User: The target is the LpdD-like chaperone-like domain-containing protein from Erysipelotrichales.

Target sequence: MRGICMKRTIEWMGKDLVIHVYNENGHIGSVVTGEPYIKENETHVTFNTWNQLGHKDDIVATMYVKAAVMKYHCVVSCICGIHLDHITPLEMQAIFNWVKEDIKTL

Starting minibinder: GIYTAKDEFELFAFLLMIFSDFREDHGLSGFAVSVEIIHDKKSGKKILEITFYIGDKFKTVYVDLSGNKVDLDELKSKLMELVDFKKENQ

Reply: All structures and outcomes here are computed predictions, plausible but unverified by measurement.

User: Does binding get worse or better with the binder swap Val35Asp?

Reply: Far worse, the predictions say. Val35, on the binder's second strand, rests against target Phe47, and its backbone hydrogen-bonds to target Lys66. The mutant has no reliable docking position, probably because a charge suits that aromatic surface poorly.

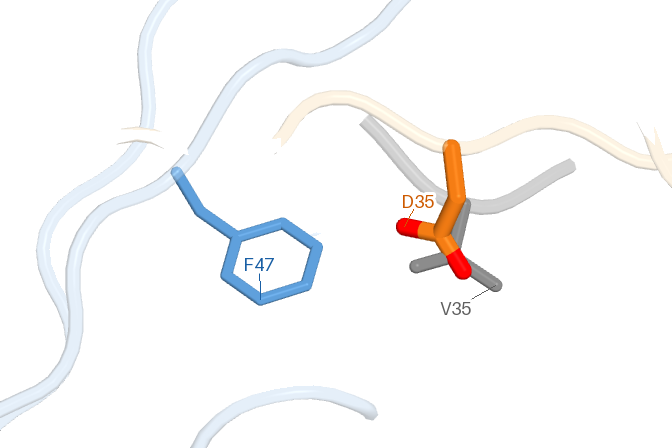
Val35Asp overlaid on the earlier pose near target Phe47, with the old side chain gray, the new orange and target residues blue. Here and below, any dashes link polar atoms that lie close in one sampled model; the text counts only contacts that most of the models share.

User: Would ordering Ser34Ala give me a better binder?

Reply: No, a worse one is predicted. This strand serine hydrogen-bonds to the backbone of target Val45, which alanine's methyl cannot do. A new salt bridge from binder Arg23 to target Asp58 apparently fails to compensate.

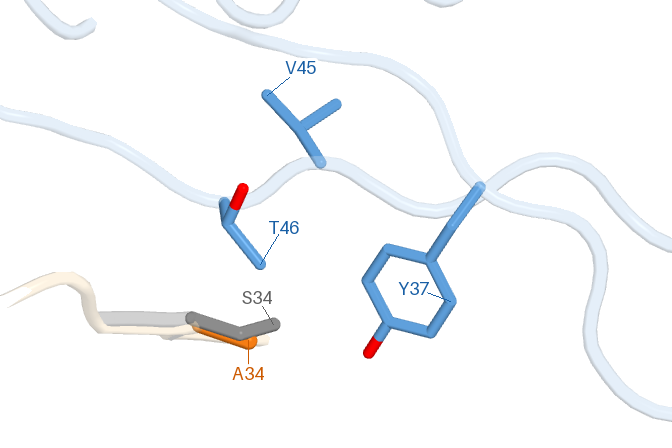
Ser34Ala beside target Tyr37, Val45 and Thr46.

User: Does the Leu16Trp mutant lose affinity?

Reply: Yes, predicted affinity falls sharply. Leu16, on the binder's first helix, nestles against target Ile59 and Thr62. Tryptophan may be too bulky there, and no convincing complex emerges.

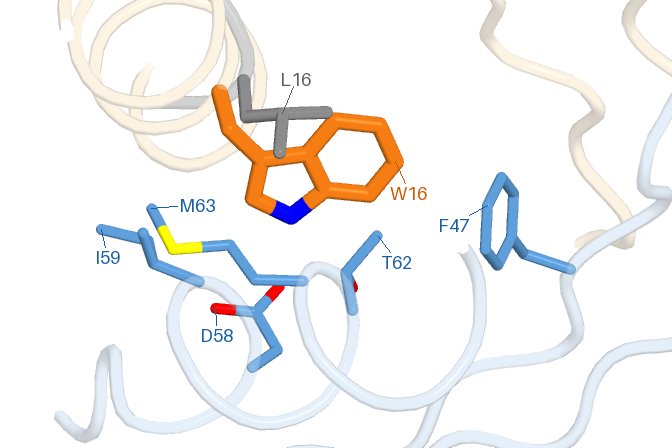
Leu16Trp among target Phe47, Asp58, Ile59, Thr62 and Met63.

User: Is binding worse or better with Ala13Ile/Gly30His?

Reply: Far worse in the predictions, with no dependable binding arrangement. Helix residue Ala13 grazes target Ile59 and Met63, while loop residue Gly30 makes a backbone hydrogen bond to target Asn48. Either larger replacement could cause crowding.

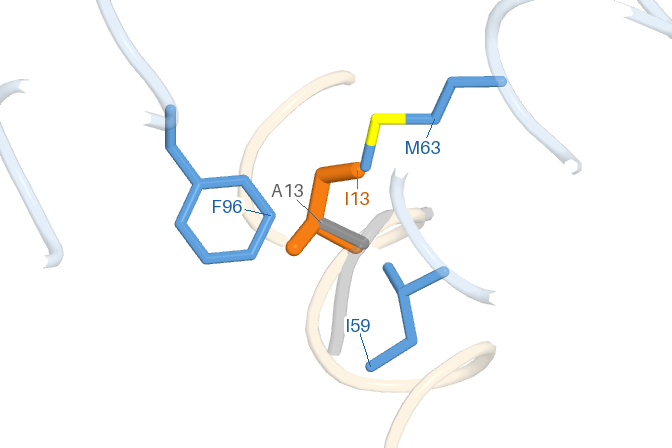
Ala13Ile overlaid on the earlier pose near target Ile59, Met63 and Phe96.

User: Would Phe12Tyr give me a better binder?

Reply: Yes, a better binder is predicted, and it becomes the current lead. Both rings lie against target Lys66 from the first helix. The hydroxyl may suit that polar neighbor, but no new contact explains the gain.

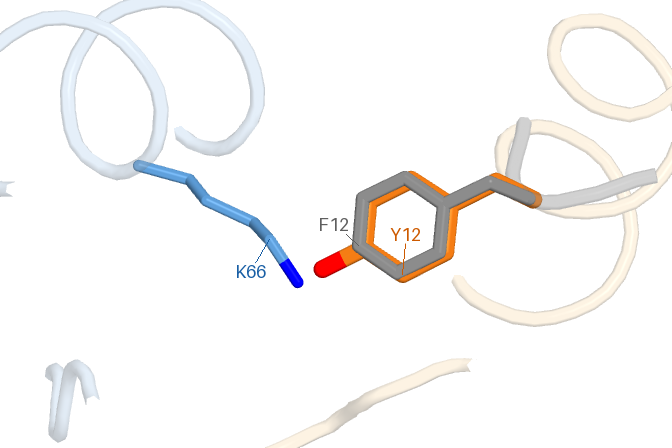
Phe12Tyr beside target Lys66.

User: Does Phe9Ile/Phe31Asp lose affinity?

Reply: Yes, a large loss is expected. Helix residue Phe9 touches target Met63, Phe96 and Lys100; isoleucine keeps only Lys100. Binder Asp31 gains a backbone hydrogen bond to target Asn48, and binder Ala13 meets target Phe96. Reduced hydrophobic coverage could be responsible, but neither swap is isolated.

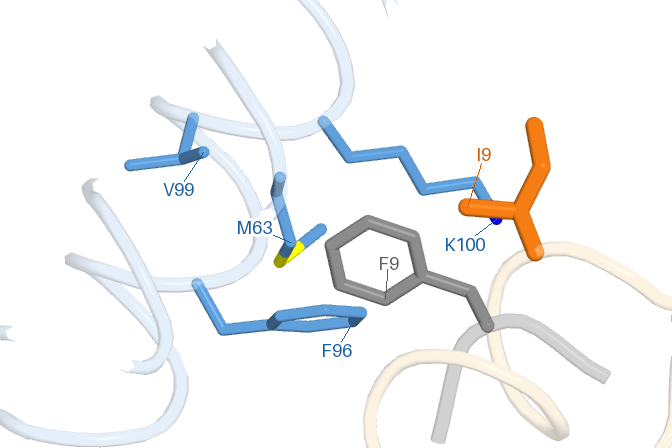
Phe9Ile among target Met63, Phe96, Val99 and Lys100.

User: Does Val35Ile/Phe52Leu make binding worse or better?

Reply: Better, by prediction, so both swaps join the current lead. Ile35 only brushes target Phe47 and loses the backbone bond to target Lys66, while position 52, on the third strand, has no steady target contact either way. Binder Val33 loses its Phe47 packing, but binder Arg23 gains target Thr49 and a salt bridge to target Asp58. Neither swap can be credited alone.

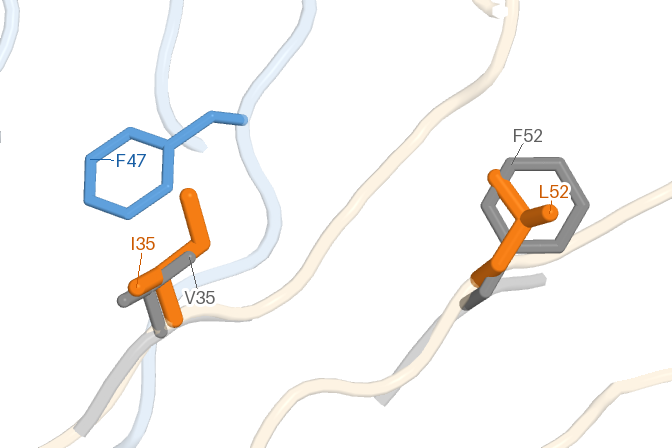
Val35Ile/Phe52Leu with target Phe47.

User: Would ordering Lys6Thr/Leu16Tyr improve on what I have now?

Reply: No, predicted binding is far worse, and the mutant docks unreliably. Loop residue Lys6 has no lasting target contact, whereas Leu16 sits against target Ile59, Thr62 and Met63. Given the tryptophan result, I suspect the tyrosine, though it isn't tested separately.

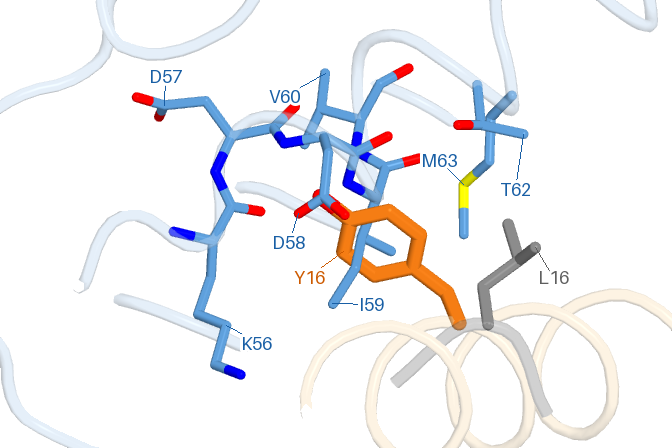
Leu16Tyr overlaid on the earlier pose near target Ile59, Thr62 and Met63.

User: Does Lys41Glu cost affinity?

Reply: No, predicted affinity is about the same, and the lead stays. Neither residue steadily engages the target from this loop, which probably explains the tolerance for charge reversal.

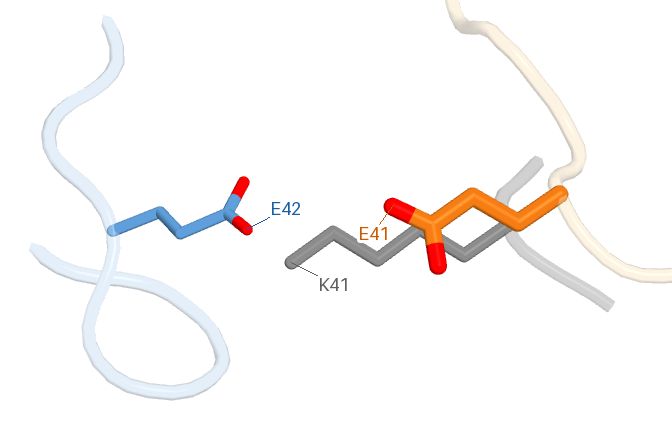
Lys41Glu near target Glu42.

User: Is Phe31Tyr worse or better for binding?

Reply: Most likely neither, as modelled, so it isn't kept. Either ring in this loop only skims target Phe47 and Asn48, leaving the hydroxyl little apparent role.

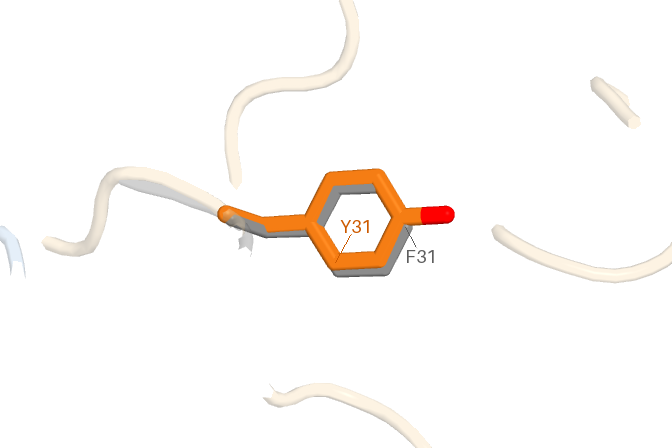
Phe31Tyr, with no target residue close enough to draw.

User: Would Val33Tyr give me a better binder?

Reply: Yes, predicted binding improves, making this the current lead. Tyrosine keeps the strand's backbone pairing with target Phe47, lays its ring against that residue and hydrogen-bonds to target Thr49. That mix of aromatic and polar contact plausibly explains the gain. Binder Ile35 also settles against Phe47, although binder Arg23 leaves Thr49 and binder Ser34 loses its bond to target Val45.

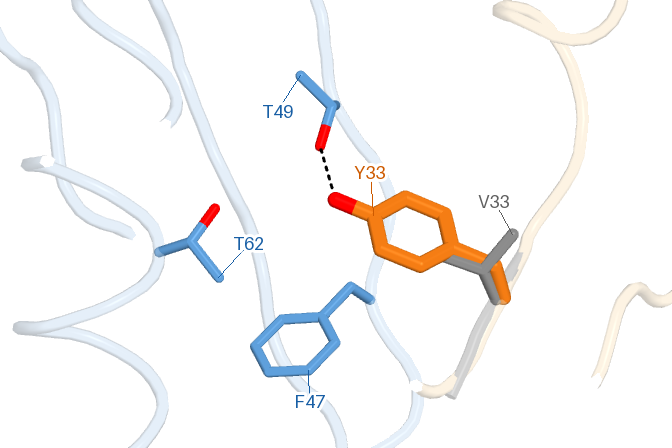
Val33Tyr beside target Phe47, Thr49 and Thr62.

User: Does Leu16Met lose affinity?

Reply: Yes, the computed loss is large. Methionine still reaches target Ile59, Thr62 and Met63, but binder Phe9 loses target Phe96, and the salt bridges from binder Arg23 and Glu24 to target Asp58 and Lys56 disappear. Leucine's branched shape may seat the whole helix better.

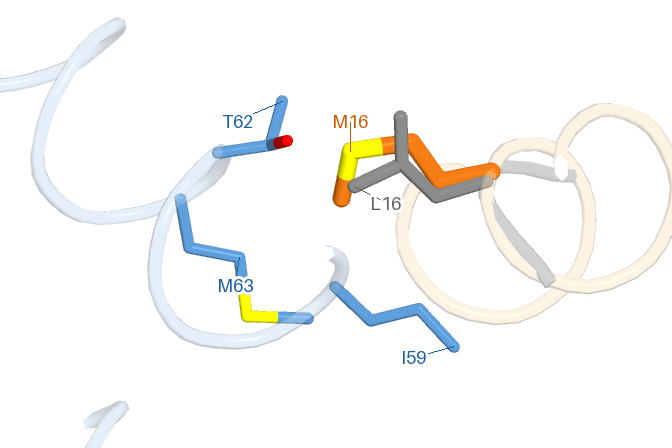
Leu16Met against target Ile59, Thr62 and Met63.

User: Does binding get worse or better with Leu16Met/Tyr53Gln?

Reply: Far worse than the lead, by prediction. Binder Met16 loses target Ile59, Gln53 gives up the third strand's contact with target Thr46, and binder Phe9 again loses target Phe96. Methionine alone is already costly, so glutamine's share is unclear.

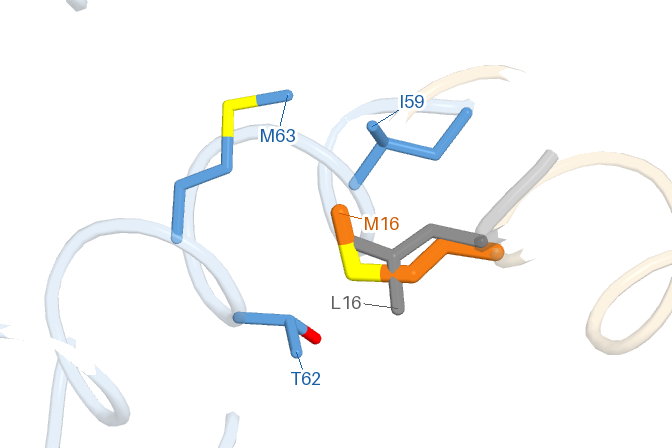
Leu16Met from this pair, with target Ile59, Thr62 and Met63.

User: Would ordering Tyr12Phe/Ser34Lys get me a better binder?

Reply: No, a much worse one is expected. Binder Phe12 still meets target Lys66 but undoes an earlier gain. Where Ser34 makes only glancing contact, lysine hydrogen-bonds to target Tyr37 and lies along it and Thr46, while binder Phe9 loses target Phe96. Extra local contacts need not improve the whole interface.

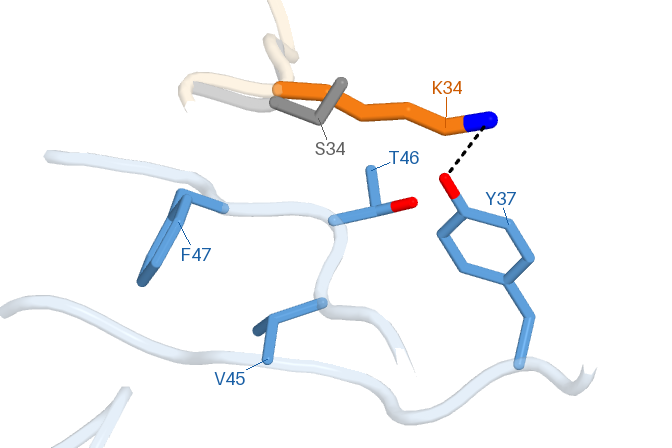
Ser34Lys beside target Tyr37, Val45, Thr46 and Phe47.

User: Does Ala32Glu/Glu36Ala lose affinity?

Reply: Yes, predicted affinity drops steeply, with no trustworthy bound structure. Loop residue Ala32 lightly touches target Thr46, Phe47 and Asn48, while strand residue Glu36 leans on and hydrogen-bonds to target His44. Crowding the loop, removing that bond, or both could be responsible.

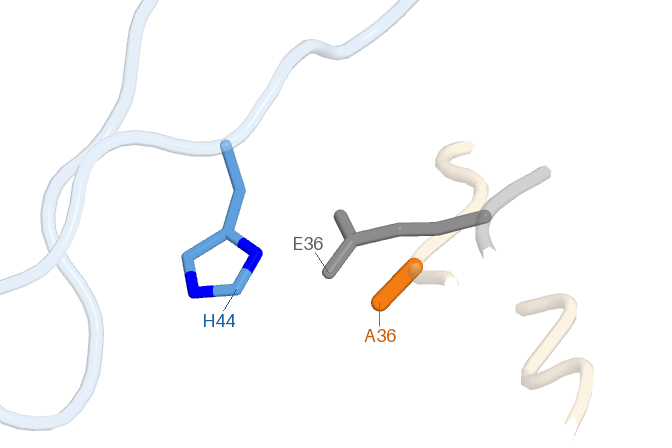
Glu36Ala overlaid on the earlier pose near target His44.

User: Is binding worse or better with Asp21Gly?

Reply: Most likely neither, the predictions suggest, and the lead is unchanged. Target Lys56 loses its salt bridges to both Asp21 and Glu24 on the binder's helix. They seem dispensable, perhaps because water competes for those charges.

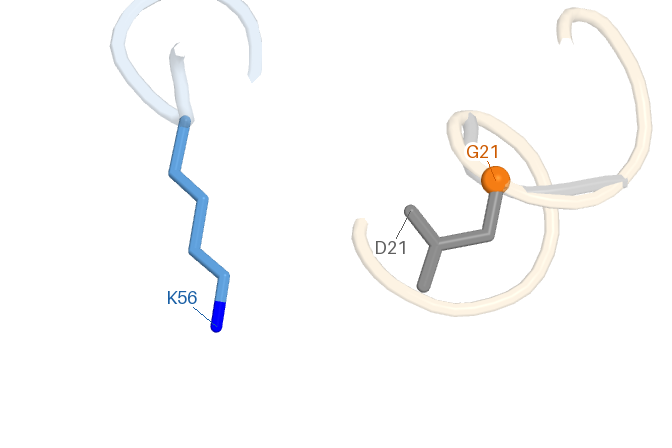
Asp21Gly near target Lys56.

User: Would Tyr33Phe/Glu36Phe give me a better binder?

Reply: No, it is predicted to be far worse, without a credible docking position. The swaps remove the groups that hydrogen-bond to target Thr49 and His44, respectively. Either loss could matter, as could the new bulk at binder position 36.

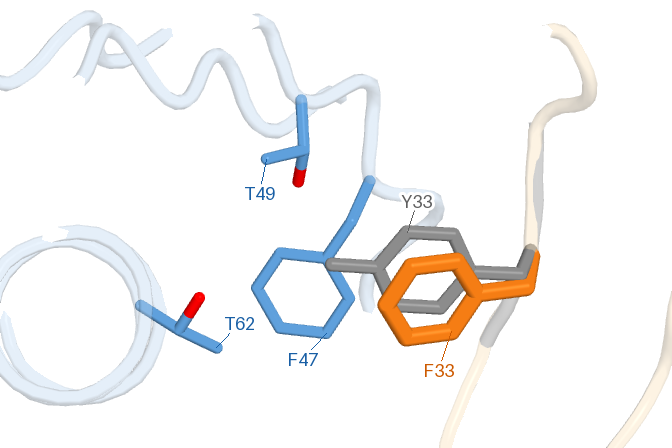
Tyr33Phe overlaid on the earlier pose near target Phe47, Thr49 and Thr62.

User: Does Glu36Val lose affinity?

Reply: Yes, modelled affinity is far lower. Valine cannot replace glutamate's hydrogen bond and loses contact with target His44. Binder Phe9, Arg23 and Glu24 also lose target Phe96, Asp58 and Lys56, respectively, suggesting that Glu36 helps position the whole binder.

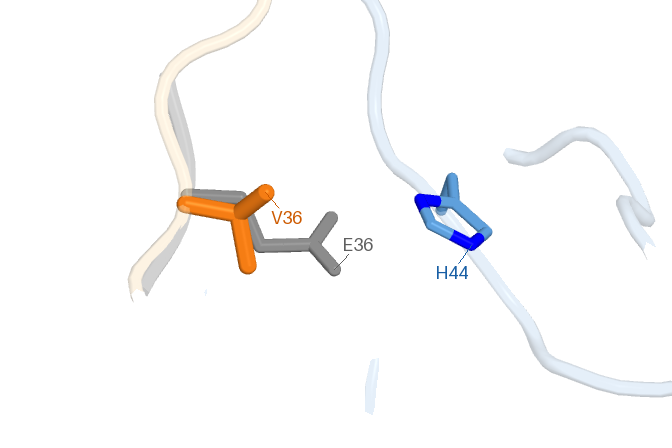
Glu36Val near target His44.

User: Which design comes out best overall?

Reply: The one carrying Phe12Tyr/Val33Tyr/Val35Ile/Phe52Leu, which has a confidently modelled interface and is predicted to bind far better than the start.

Its sequence: GIYTAKDEFELYAFLLMIFSDFREDHGLSGFAYSIEIIHDKKSGKKILEITLYIGDKFKTVYVDLSGNKVDLDELKSKLMELVDFKKENQ

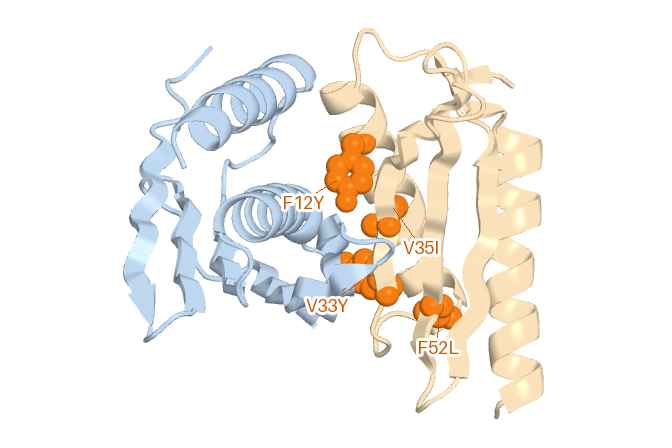
The final complex, with the target pale blue, the binder pale orange and side chains that differ from the start as orange spheres.

User: What does this target want from a binder?

Reply: On the binder's helix, the predictions favor leucine at 16 against target Ile59, Thr62 and Met63, tyrosine at 12 beside target Lys66, and probably phenylalanine at 9 reaching target Phe96. Along the second strand, they favor tyrosine at 33 for target Phe47 and Thr49, serine over alanine at 34, a branched hydrophobic residue at 35, and glutamate at 36 for target His44.

Binder positions 21, 31 and 41 tolerate the single swaps tried. The predictions argue against aromatics or methionine at 16, aspartate at 35, and nonpolar replacements at 36.